# Shaping a minibinder against NusG, side chain by side chain

A binder at this site on NusG, a transcription termination/antitermination protein from Desulfurobacteriaceae, faces mixed chemistry. Its strands and loops display phenylalanines, isoleucines and proline beside acidic side chains and exposed backbone. The problem is to cover the nonpolar surface without leaving polar groups cut off from both water and hydrogen-bond partners. All structures and binding effects described here are computed, not measured.

Target sequence: MEEKKWYSLHVQSGFENRVKANILKALKEEGLENKVEEIFIPAVEKVIFKVAGKEKGEIPLRGEPRIHEIEGEEGKKVVFKIEDGKVWVESCECEKKKCIPDKPIEKIGQKIKCPENKVEAKIELRDKLYPGYIFIKADLDKNVQSTIRRVPRVLGFVSAGGKPVVVPEAEIQAMRERLKKGVPKIKKLKFDIGDKVKIKEGPFIGFEGSISEIDPEREKIIVLVNIFDRQTPVELEFDQIEKIS

Starting binder sequence: RLRLNKEELEKMNPEEKRAFYREYVRDMAKDREYQIYHNQAVASGAQAGLDNITEEQVERFNEVFEVDFDLEQVKDAAIGLVDAMFEVQEEERQ

Co-folded model of the target and the binder:
Amino acid sequence: MEEKKWYSLHVQSGFENRVKANILKALKEEGLENKVEEIFIPAVEKVIFKVAGKEKGEIPLRGEPRIHEIEGEEGKKVVFKIEDGKVWVESCECEKKKCIPDKPIEKIGQKIKCPENKVEAKIELRDKLYPGYIFIKADLDKNVQSTIRRVPRVLGFVSAGGKPVVVPEAEIQAMRERLKKGVPKIKKLKFDIGDKVKIKEGPFIGFEGSISEIDPEREKIIVLVNIFDRQTPVELEFDQIEKIS
Amino acid sequence: RLRLNKEELEKMNPEEKRAFYREYVRDMAKDREYQIYHNQAVASGAQAGLDNITEEQVERFNEVFEVDFDLEQVKDAAIGLVDAMFEVQEEERQ
Repeated sequence: MEEKKWYSLHVQSGFENRVKANILKALKEEGLENKVEEIFIPAVEKVIFKVAGKEKGEIPLRGEPRIHEIEGEEGKKVVFKIEDGKVWVESCECEKKKCIPDKPIEKIGQKIKCPENKVEAKIELRDKLYPGYIFIKADLDKNVQSTIRRVPRVLGFVSAGGKPVVVPEAEIQAMRERLKKGVPKIKKLKFDIGDKVKIKEGPFIGFEGSISEIDPEREKIIVLVNIFDRQTPVELEFDQIEKIS
Repeated sequence: RLRLNKEELEKMNPEEKRAFYREYVRDMAKDREYQIYHNQAVASGAQAGLDNITEEQVERFNEVFEVDFDLEQVKDAAIGLVDAMFEVQEEERQ
């Protein structure tokens, strides 16, 4: 019994999901599908909303059930429901209702369109930790390697001394944990680095400074406050500051 | 309510003075409007820079804190208060 190990594969950036699908297809055609346990793309599945071709927002595909309302080009609303990794139209102010599909969408690349409102929802991968790299847990014998290398847009295995390098399981777990921490809550940051702010809570209430760092995952901000001719970092939360015009 | 007092501050060793300023910062925080009013007087001088503190800022500090400090005494108090603000913030984060 041979132990399957993780390897890193360099692929053309932007094609990670297509390469994954094509690797699985190629391995099945060669009778090698049992040699691969998992292909992991360190990224987040998201629903991307567009109105008239312009991106208007994104929300996670996974997590608690959500309702998301999008206003179309002429002010008519489309309400999407996201639950259990599936997306569908809950309601729509359009007259023809052609945007209500028979089945929810659930796979990367699938989309729902409301032509009357020019609204689209599409499932995509976002927030990639390593663009252009995917990870494969496999019994990586010469036949498996050869099959994978022939897939379009595969650039090669990450190698040392001509030999694919094994990625420790702990590194894969660390990537999974970073993605969990990076899954965004349904809200957008209203602050950018360099913004001038006034502190409205805490011991420094009334002081002013500029944002130098933002950690959206922890909802923390570093504000540089000029105190006695020194730029001094003050760690604050988003609700403890307000922008100055 | 705690007050700044010139004679009492002069009697304190450095560690006693730091402890007093921490207590003063905590006391100010009991009333948000009081805290804002006092902090604005400190901030105008502290953010202008030590060499740029004007007589108007010294007068405002004295008015707000109800003291009769000269420029050097205002600088010393502002430093002590700001240092205490950092210490109180660190305590609250733990």

The 94-residue binder engages mainly through two helices. Helix 3 runs past target Ile205 and Phe207 toward Phe228, while helix 5 covers target Pro203, Phe204, Ile227 and Phe228 and reaches Glu235. Every replacement is in the binder, and each mutant is built from and compared with the running best, initially the starting design.

## 1. Asp51→Asn

With Asp51→Asn, predicted binding is essentially unchanged. This loop position makes no lasting contact with the target as either an acid or an amide, which may be why its charge matters little. Elsewhere, binder Arg93 comes near the similarly charged target Arg218. The replacement is not kept.

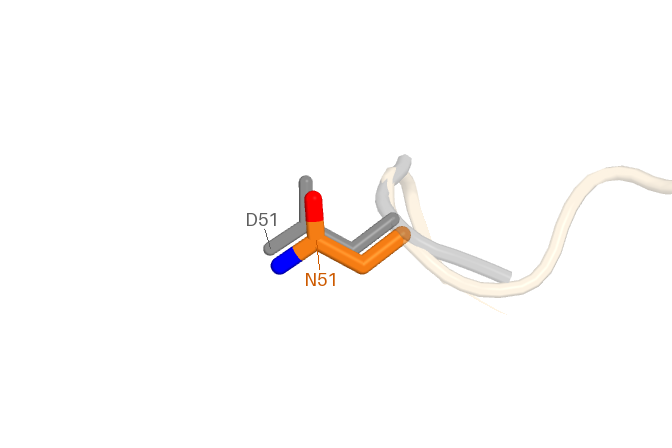
Asp51→Asn, with the old side chain gray and the new one orange; target residues, blue in close-ups, are too distant to appear here. Only one of the repeated predictions is pictured each time, with dashes for its possible hydrogen bonds; the description keeps to bonds found in a majority of the models.

## 2. Gln47→Arg

Gln47→Arg comes out about level in the prediction. On helix 3, glutamine rests against target Phe207 and hydrogen-bonds to the backbone of Glu208, whereas arginine finds no stable partner.

Other contacts shift: binder Gln35 and Ala46 lose hydrogen bonds, while Ile36, Val42 and Ser44 pick up target Gly206, Phe207 and Asn226, respectively. These exchanges may offset one another. Gln47 stays.

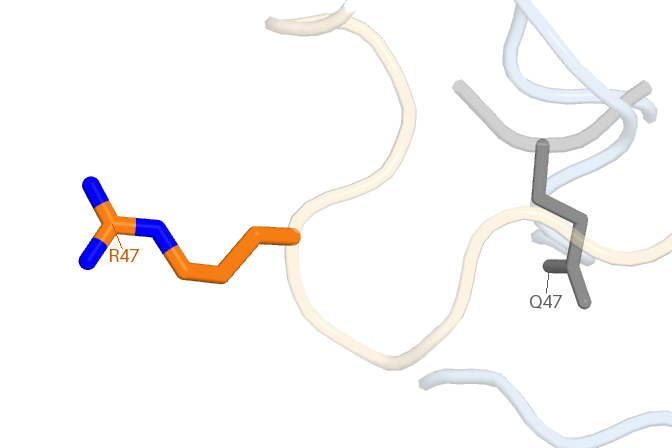
Gln47→Arg, with the old binder superimposed on the new pose and no target residue near enough to draw.

## 3. Val42→Pro + Ala46→Leu

Val42→Pro + Ala46→Leu gives a large predicted loss. In the running best, Val42 only grazes target Phe207, while Ala46 nestles against target Phe228, their backbones joined by a hydrogen bond.

The mutant cannot be placed reliably, so any explanation rests on general chemistry. Proline lacks an amide hydrogen and could distort helix 3, and leucine may be too bulky for so close an approach. Either could be responsible, and both are dropped.

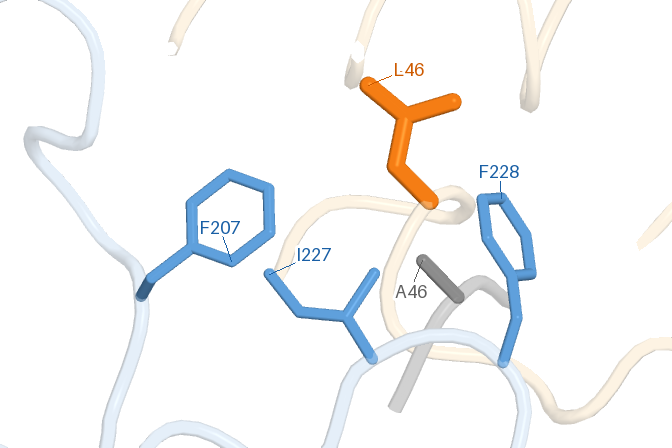
Ala46→Leu, with the mutant overlaid on the earlier pose beside target Phe207, Ile227 and Phe228.

## 4. Ile79→Leu + Phe86→Tyr

Predicted affinity holds roughly steady with Ile79→Leu + Phe86→Tyr, both on helix 5. Leucine preserves the contact with target Phe228. Tyrosine keeps target Phe204 but gives up Ile227, Thr232 and Val234, perhaps because its hydroxyl needs different surroundings.

Binder Val82 also leaves target Phe228, but binder Ile53 arrives there and Val42 settles against target Phe207, possibly compensating. Neither replacement is retained.

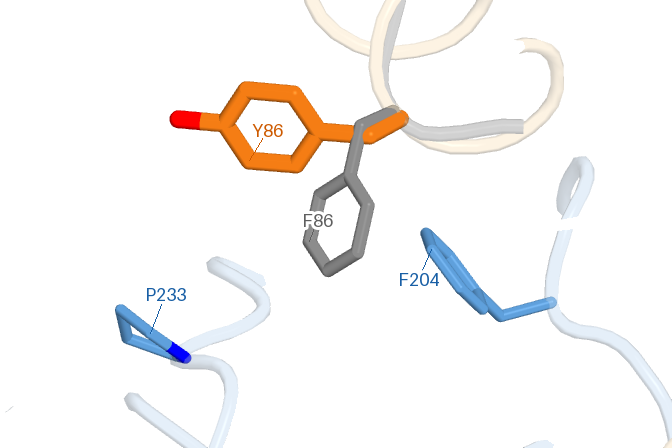
Phe86→Tyr near target Phe204 and Pro233, with the old binder superimposed on the new pose.

## 5. Asn39→Asp + Arg93→Gln

Asn39→Asp + Arg93→Gln is expected to reduce affinity greatly. Asn39, on helix 3, hydrogen-bonds to the backbone of target Pro203 and Ile205 and lies against Ile205 and Phe207. Arg93, on helix 5, forms a salt bridge and a hydrogen bond with target Glu235.

No dependable pose emerges for the mutant. Plausibly, aspartate puts a charge in a sheltered spot and cannot donate hydrogen bonds as asparagine does, while neutral glutamine forfeits the salt bridge. The effects cannot be separated, and the pair is discarded.

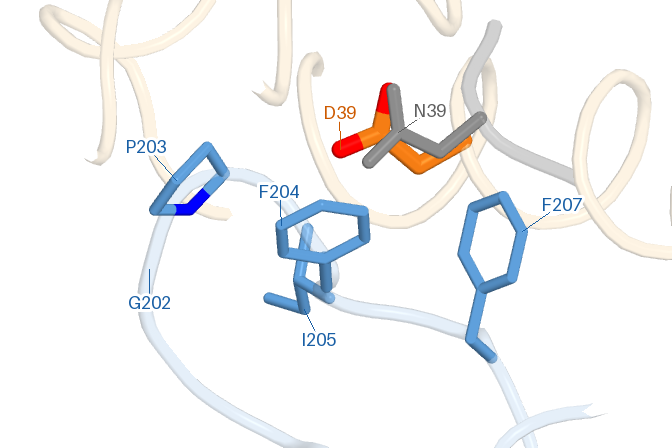
Asn39→Asp among target Gly202, Pro203, Phe204, Ile205 and Phe207.

## 6. Ala43→Arg + Gln47→Lys

Predicted affinity decreases with Ala43→Arg + Gln47→Lys. Position 43 on helix 3 trades its contact with target Phe207 for a salt bridge to Glu208, and Lys47 holds none of glutamine's contacts.

Binder Ser44 gains a hydrogen bond to the backbone of target Phe228, but binder Ala46 lets go of that residue and Asn39 stops packing against target Ile205. The new salt bridge apparently does not repay the lost close fit, and the running best stands.

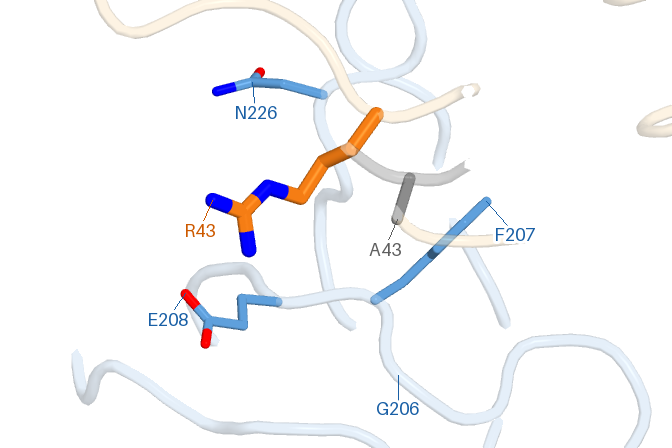
Ala43→Arg with target Gly206, Phe207, Glu208 and Asn226.

## 7. Asn39→Tyr + Gln47→Trp

The mutant carrying Asn39→Tyr + Gln47→Trp comes out far behind in the prediction. Amides that bond to the target backbone, at Pro203 and Ile205 for binder Asn39 and at Glu208 for binder Gln47, give way to large aromatic rings.

The resulting pose is too uncertain to read contacts from. Crowding and lost hydrogen bonds are reasonable suspects, though neither replacement can be singled out. Both are set aside.

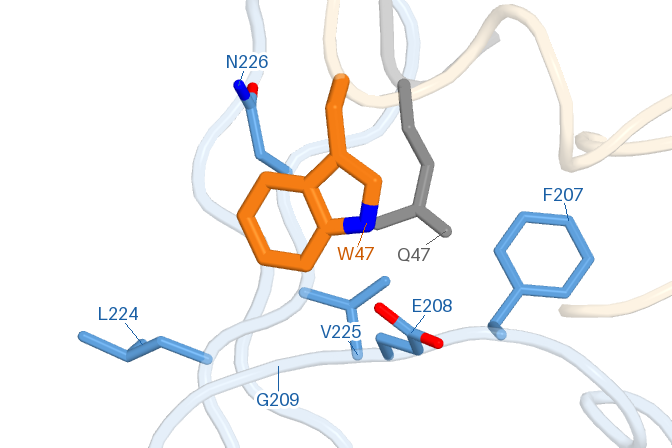
Gln47→Trp beside target residues including Phe207, Glu208, Val225 and Asn226.

## 8. Gln89→Glu

Predicted binding is reduced by Gln89→Glu. On helix 5, both side chains lie against target Pro203 and Phe204, although neighbouring binder Phe86 loses touch with target Val234.

Since the shape hardly changes, charge is the likelier cause. A carboxylate is costly to remove from water beside nonpolar residues, and nearby target Glu235 may repel it. Glutamate is not adopted.

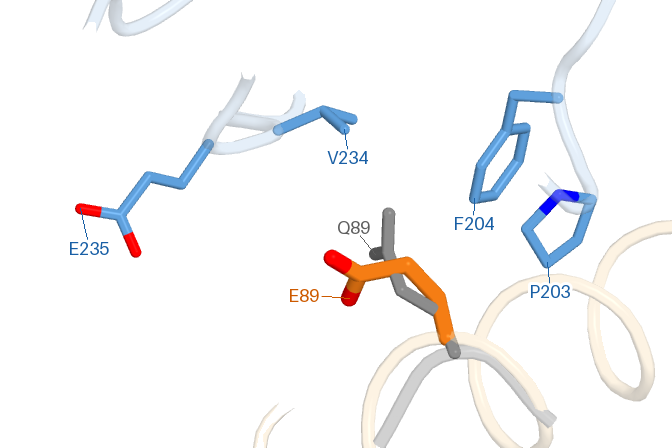
Gln89→Glu with target Pro203, Phe204, Val234 and Glu235, the old binder overlaid on the new pose.

## 9. Gln47→His

Gln47→His brings no clear predicted gain or loss. Histidine keeps glutamine's contacts with target Phe207 and the Glu208 backbone, and adds packing against Glu208 and hydrogen bonding to Asn226. The contacts do not explain why this richer network brings no benefit, a reminder that extra interactions need not raise predicted affinity. The starting design remains the running best.

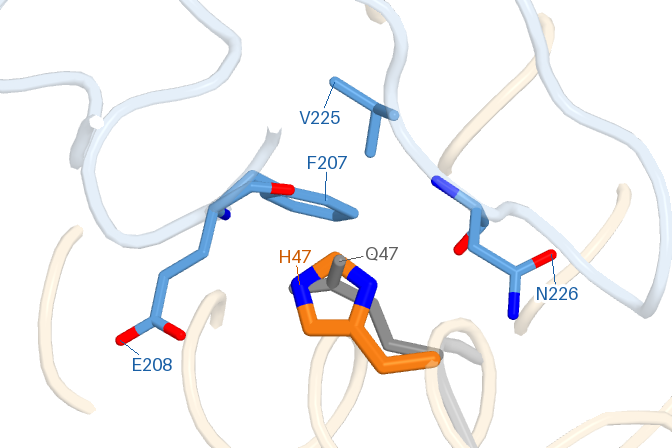
Gln47→His alongside target Phe207, Glu208, Val225 and Asn226.

## 10. Gln35→Leu + Phe86→Ile

After Gln35→Leu + Phe86→Ile, predicted binding is about the same. Leu35 on helix 3 still touches target Ile205 but cannot make glutamine's hydrogen bond to the Gly202 backbone. Ile86 retains target Phe204 and Thr232 while losing Ile227 and Val234. The remaining nonpolar contact seems sufficient, but the pair is not carried forward.

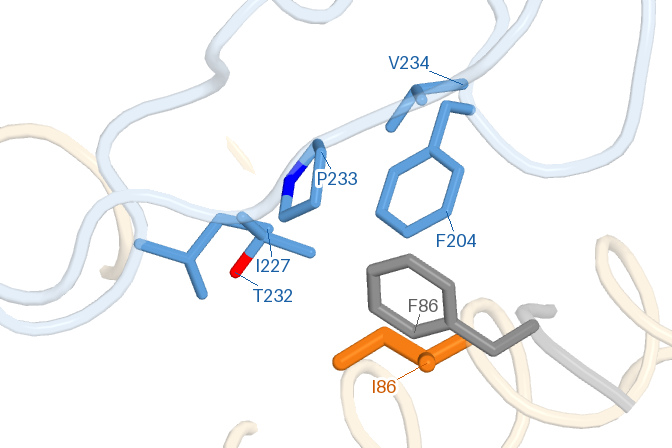
Phe86→Ile facing target Phe204, Ile227, Thr232, Pro233 and Val234.

## 11. Gln89→His

Predicted affinity increases with Gln89→His. Histidine maintains the packing against target Pro203 and Phe204, extends it to Val234, and hydrogen-bonds to the backbone of Glu235.

Its ring offers a flat face for nonpolar neighbours and nitrogens for hydrogen bonding, usually without a charge. Read alongside the glutamate result, this suggests that the position suits a neutral side chain able to do both jobs. His89 joins the running best.

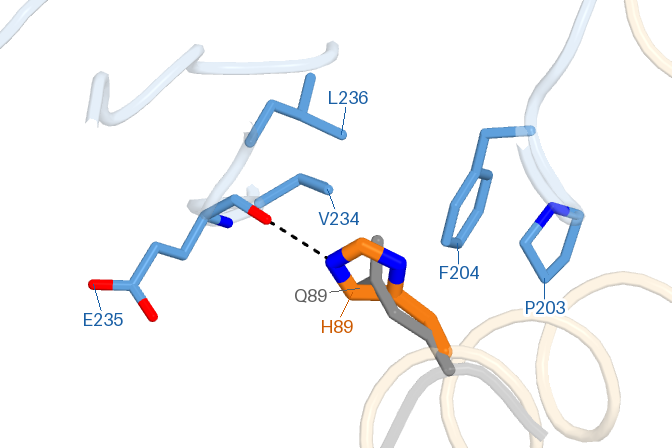
Gln89→His with target Pro203, Phe204, Val234, Glu235 and Leu236.

## 12. Gln47→Leu + Leu50→Val

With Gln47→Leu + Leu50→Val, predicted binding is sharply reduced. In the running best, Gln47 touches target Phe207 and bonds to the backbone of Glu208 and Asn226; leucine merely brushes target Phe228. In the binder loop, Val50 still meets Phe228, as Leu50 did.

Binder Ala46, however, loses both its packing and its backbone hydrogen bond with target Phe228, as in mutant 6. Arginine at position 47 was tolerated while that packing survived, so this wider disturbance may matter more than the missing glutamine contacts. Neither replacement is kept.

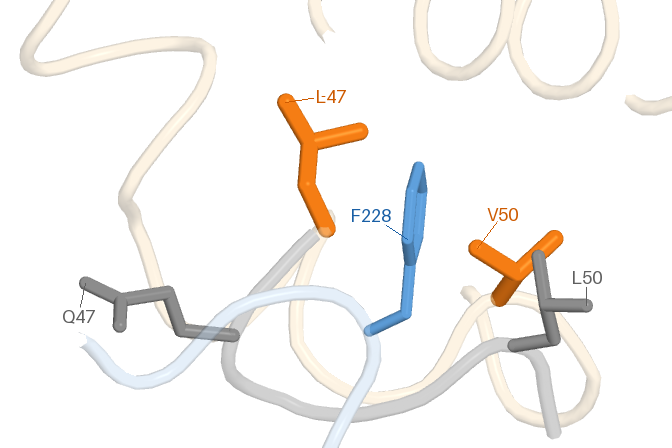
Gln47→Leu + Leu50→Val near target Phe228, with the old binder superimposed on the new pose.

## 13. Phe86→Leu

Phe86→Leu leaves predicted affinity about where it was. Leucine stays against target Phe204 and Thr232 and no longer reaches Ile227. Tyrosine, isoleucine and leucine all preserve the Phe204 contact, suggesting that covering this ring matters more than the exact shape used. Phe86 remains.

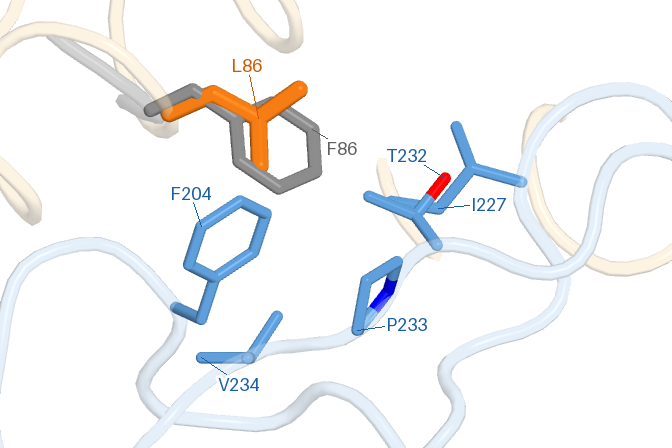
Phe86→Leu beside target Phe204, Ile227, Thr232, Pro233 and Val234.

## 14. Gly45→Ile + Glu92→Leu

Gly45→Ile + Glu92→Leu comes out ahead in the prediction. On helix 3, Ile45 lightly touches target Phe228, where glycine had no persistent contact. On helix 5, Leu92 lies against target Pro203, as glutamate did. Binder Leu50 gains a backbone hydrogen bond to target Asp229, while binder Asn39 loses its packing against target Phe207.

Leucine may be a better neighbour than a carboxylate for proline's nonpolar ring, and replacing flexible glycine may steady helix 3. Neither is tested alone, so the credit belongs to the pair, and both enter the running best.

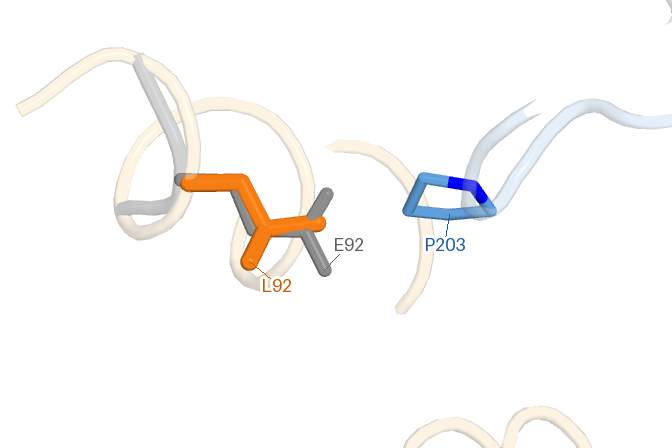
Glu92→Leu next to target Pro203.

## 15. Arg32→Leu + Leu50→Phe

Arg32→Leu + Leu50→Phe is expected to have little effect on affinity. Arg32 on helix 3 bonds to the backbone of target Lys200, pairs with Glu201 and rests on Ile205; leucine keeps only a glancing touch on Ile205. Phe50 reproduces Leu50's contacts with target Phe228 and Asp229.

Arginine's polar contacts may be worth little in competition with water, or the larger ring at position 50 may offset their loss. The running best is unchanged.

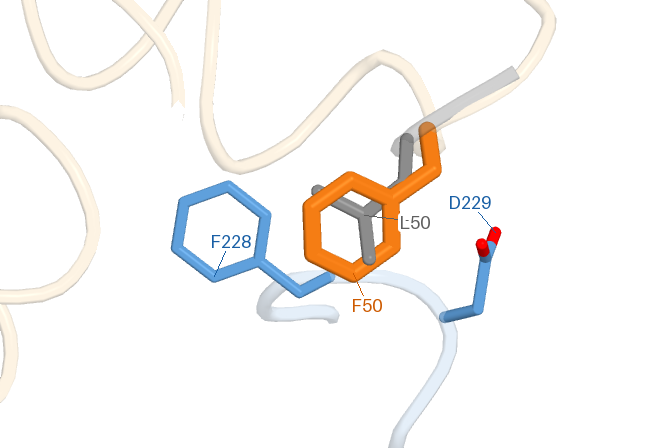
Leu50→Phe with target Phe228 and Asp229.

## 16. Ile79→Met

Ile79→Met roughly ties with the running best in the prediction. Methionine meets target Phe228, as isoleucine and leucine do, so the position appears to accept various nonpolar chains of similar size. Binder Ile45 settles against that ring as Val82 leaves it, and Asn39 regains target Phe207. Ile79 is retained.

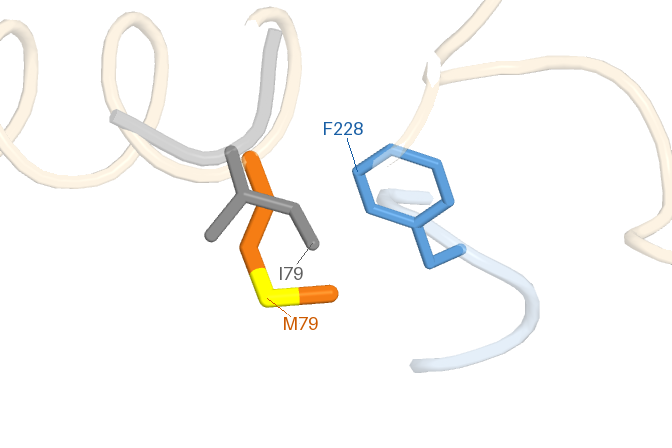
Ile79→Met beside target Phe228.

## 17. Arg32→Met + Asn39→Val

For Arg32→Met + Asn39→Val, predicted affinity decreases steeply. Met32 loses arginine's contacts with target Lys200, Glu201 and Ile205 and only skims target His10. Val39 lies against target Phe204, Ile205 and Phe207, but its side chain cannot hydrogen-bond to the backbone there.

Losing Arg32 was tolerated in mutant 15, so suspicion falls on the loss of Asn39, although no mutant isolates it. Both replacements are rejected.

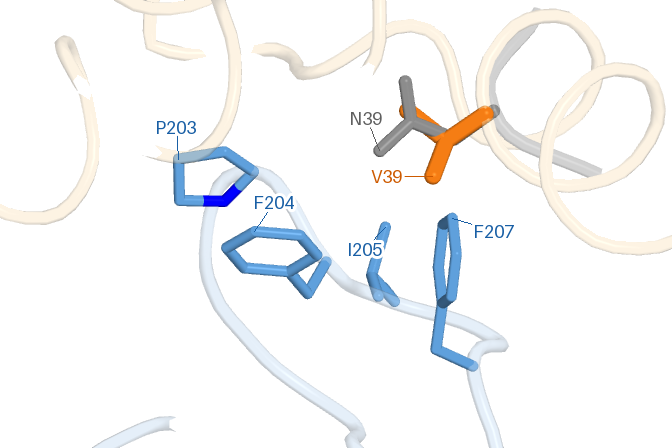
Asn39→Val with target Pro203, Phe204, Ile205 and Phe207, the old binder overlaid on the new pose.

## What the predictions favor at this site

The best design overall carries Gly45→Ile + Gln89→His + Glu92→Leu. It shows a large predicted gain over the start, with a confidently modelled interface.

Final binder sequence: RLRLNKEELEKMNPEEKRAFYREYVRDMAKDREYQIYHNQAVASIAQAGLDNITEEQVERFNEVFEVDFDLEQVKDAAIGLVDAMFEVHEELRQ

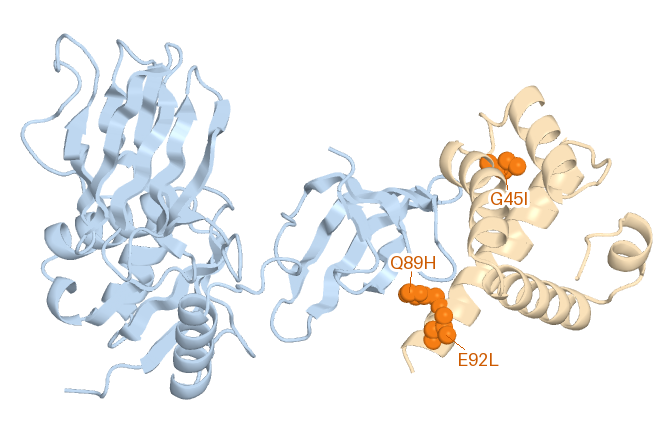
The final complex, with the target pale blue, the binder pale orange and side chains that differ from the start as orange spheres.

The predictions favor nonpolar cover for the target's rings. Binder Ala46, Leu50, Ala78, Ile79 and Val82 surround target Phe228, while binder Met85, Phe86, Val88 and Leu92 cover the patch at target Pro203 and Phe204. Positions 79 and 86 accept several hydrophobic shapes, and Ile45 and Leu92 are favored as a pair.

They also favor neutral polar side chains that reach the target backbone. His89 has the clearest support, being the replacement that gives a predicted gain by itself. Asn39 looks important because every pair that removes it brings a large predicted loss. Position 47 accepts glutamine, histidine or arginine. Arg32 and Arg93 supply salt bridges to target Glu201 and Glu235, though Arg32 appears replaceable.

The predictions argue against a negative charge at position 89. Less directly, through paired replacements, they warn against giving up the amide at 39, putting proline in helix 3, enlarging Ala43 or Ala46, and combining Leu47 with Val50. The favored binder keeps those small alanines close to target Phe207 and Phe228 and offers the exposed target backbone a hydrogen-bond partner.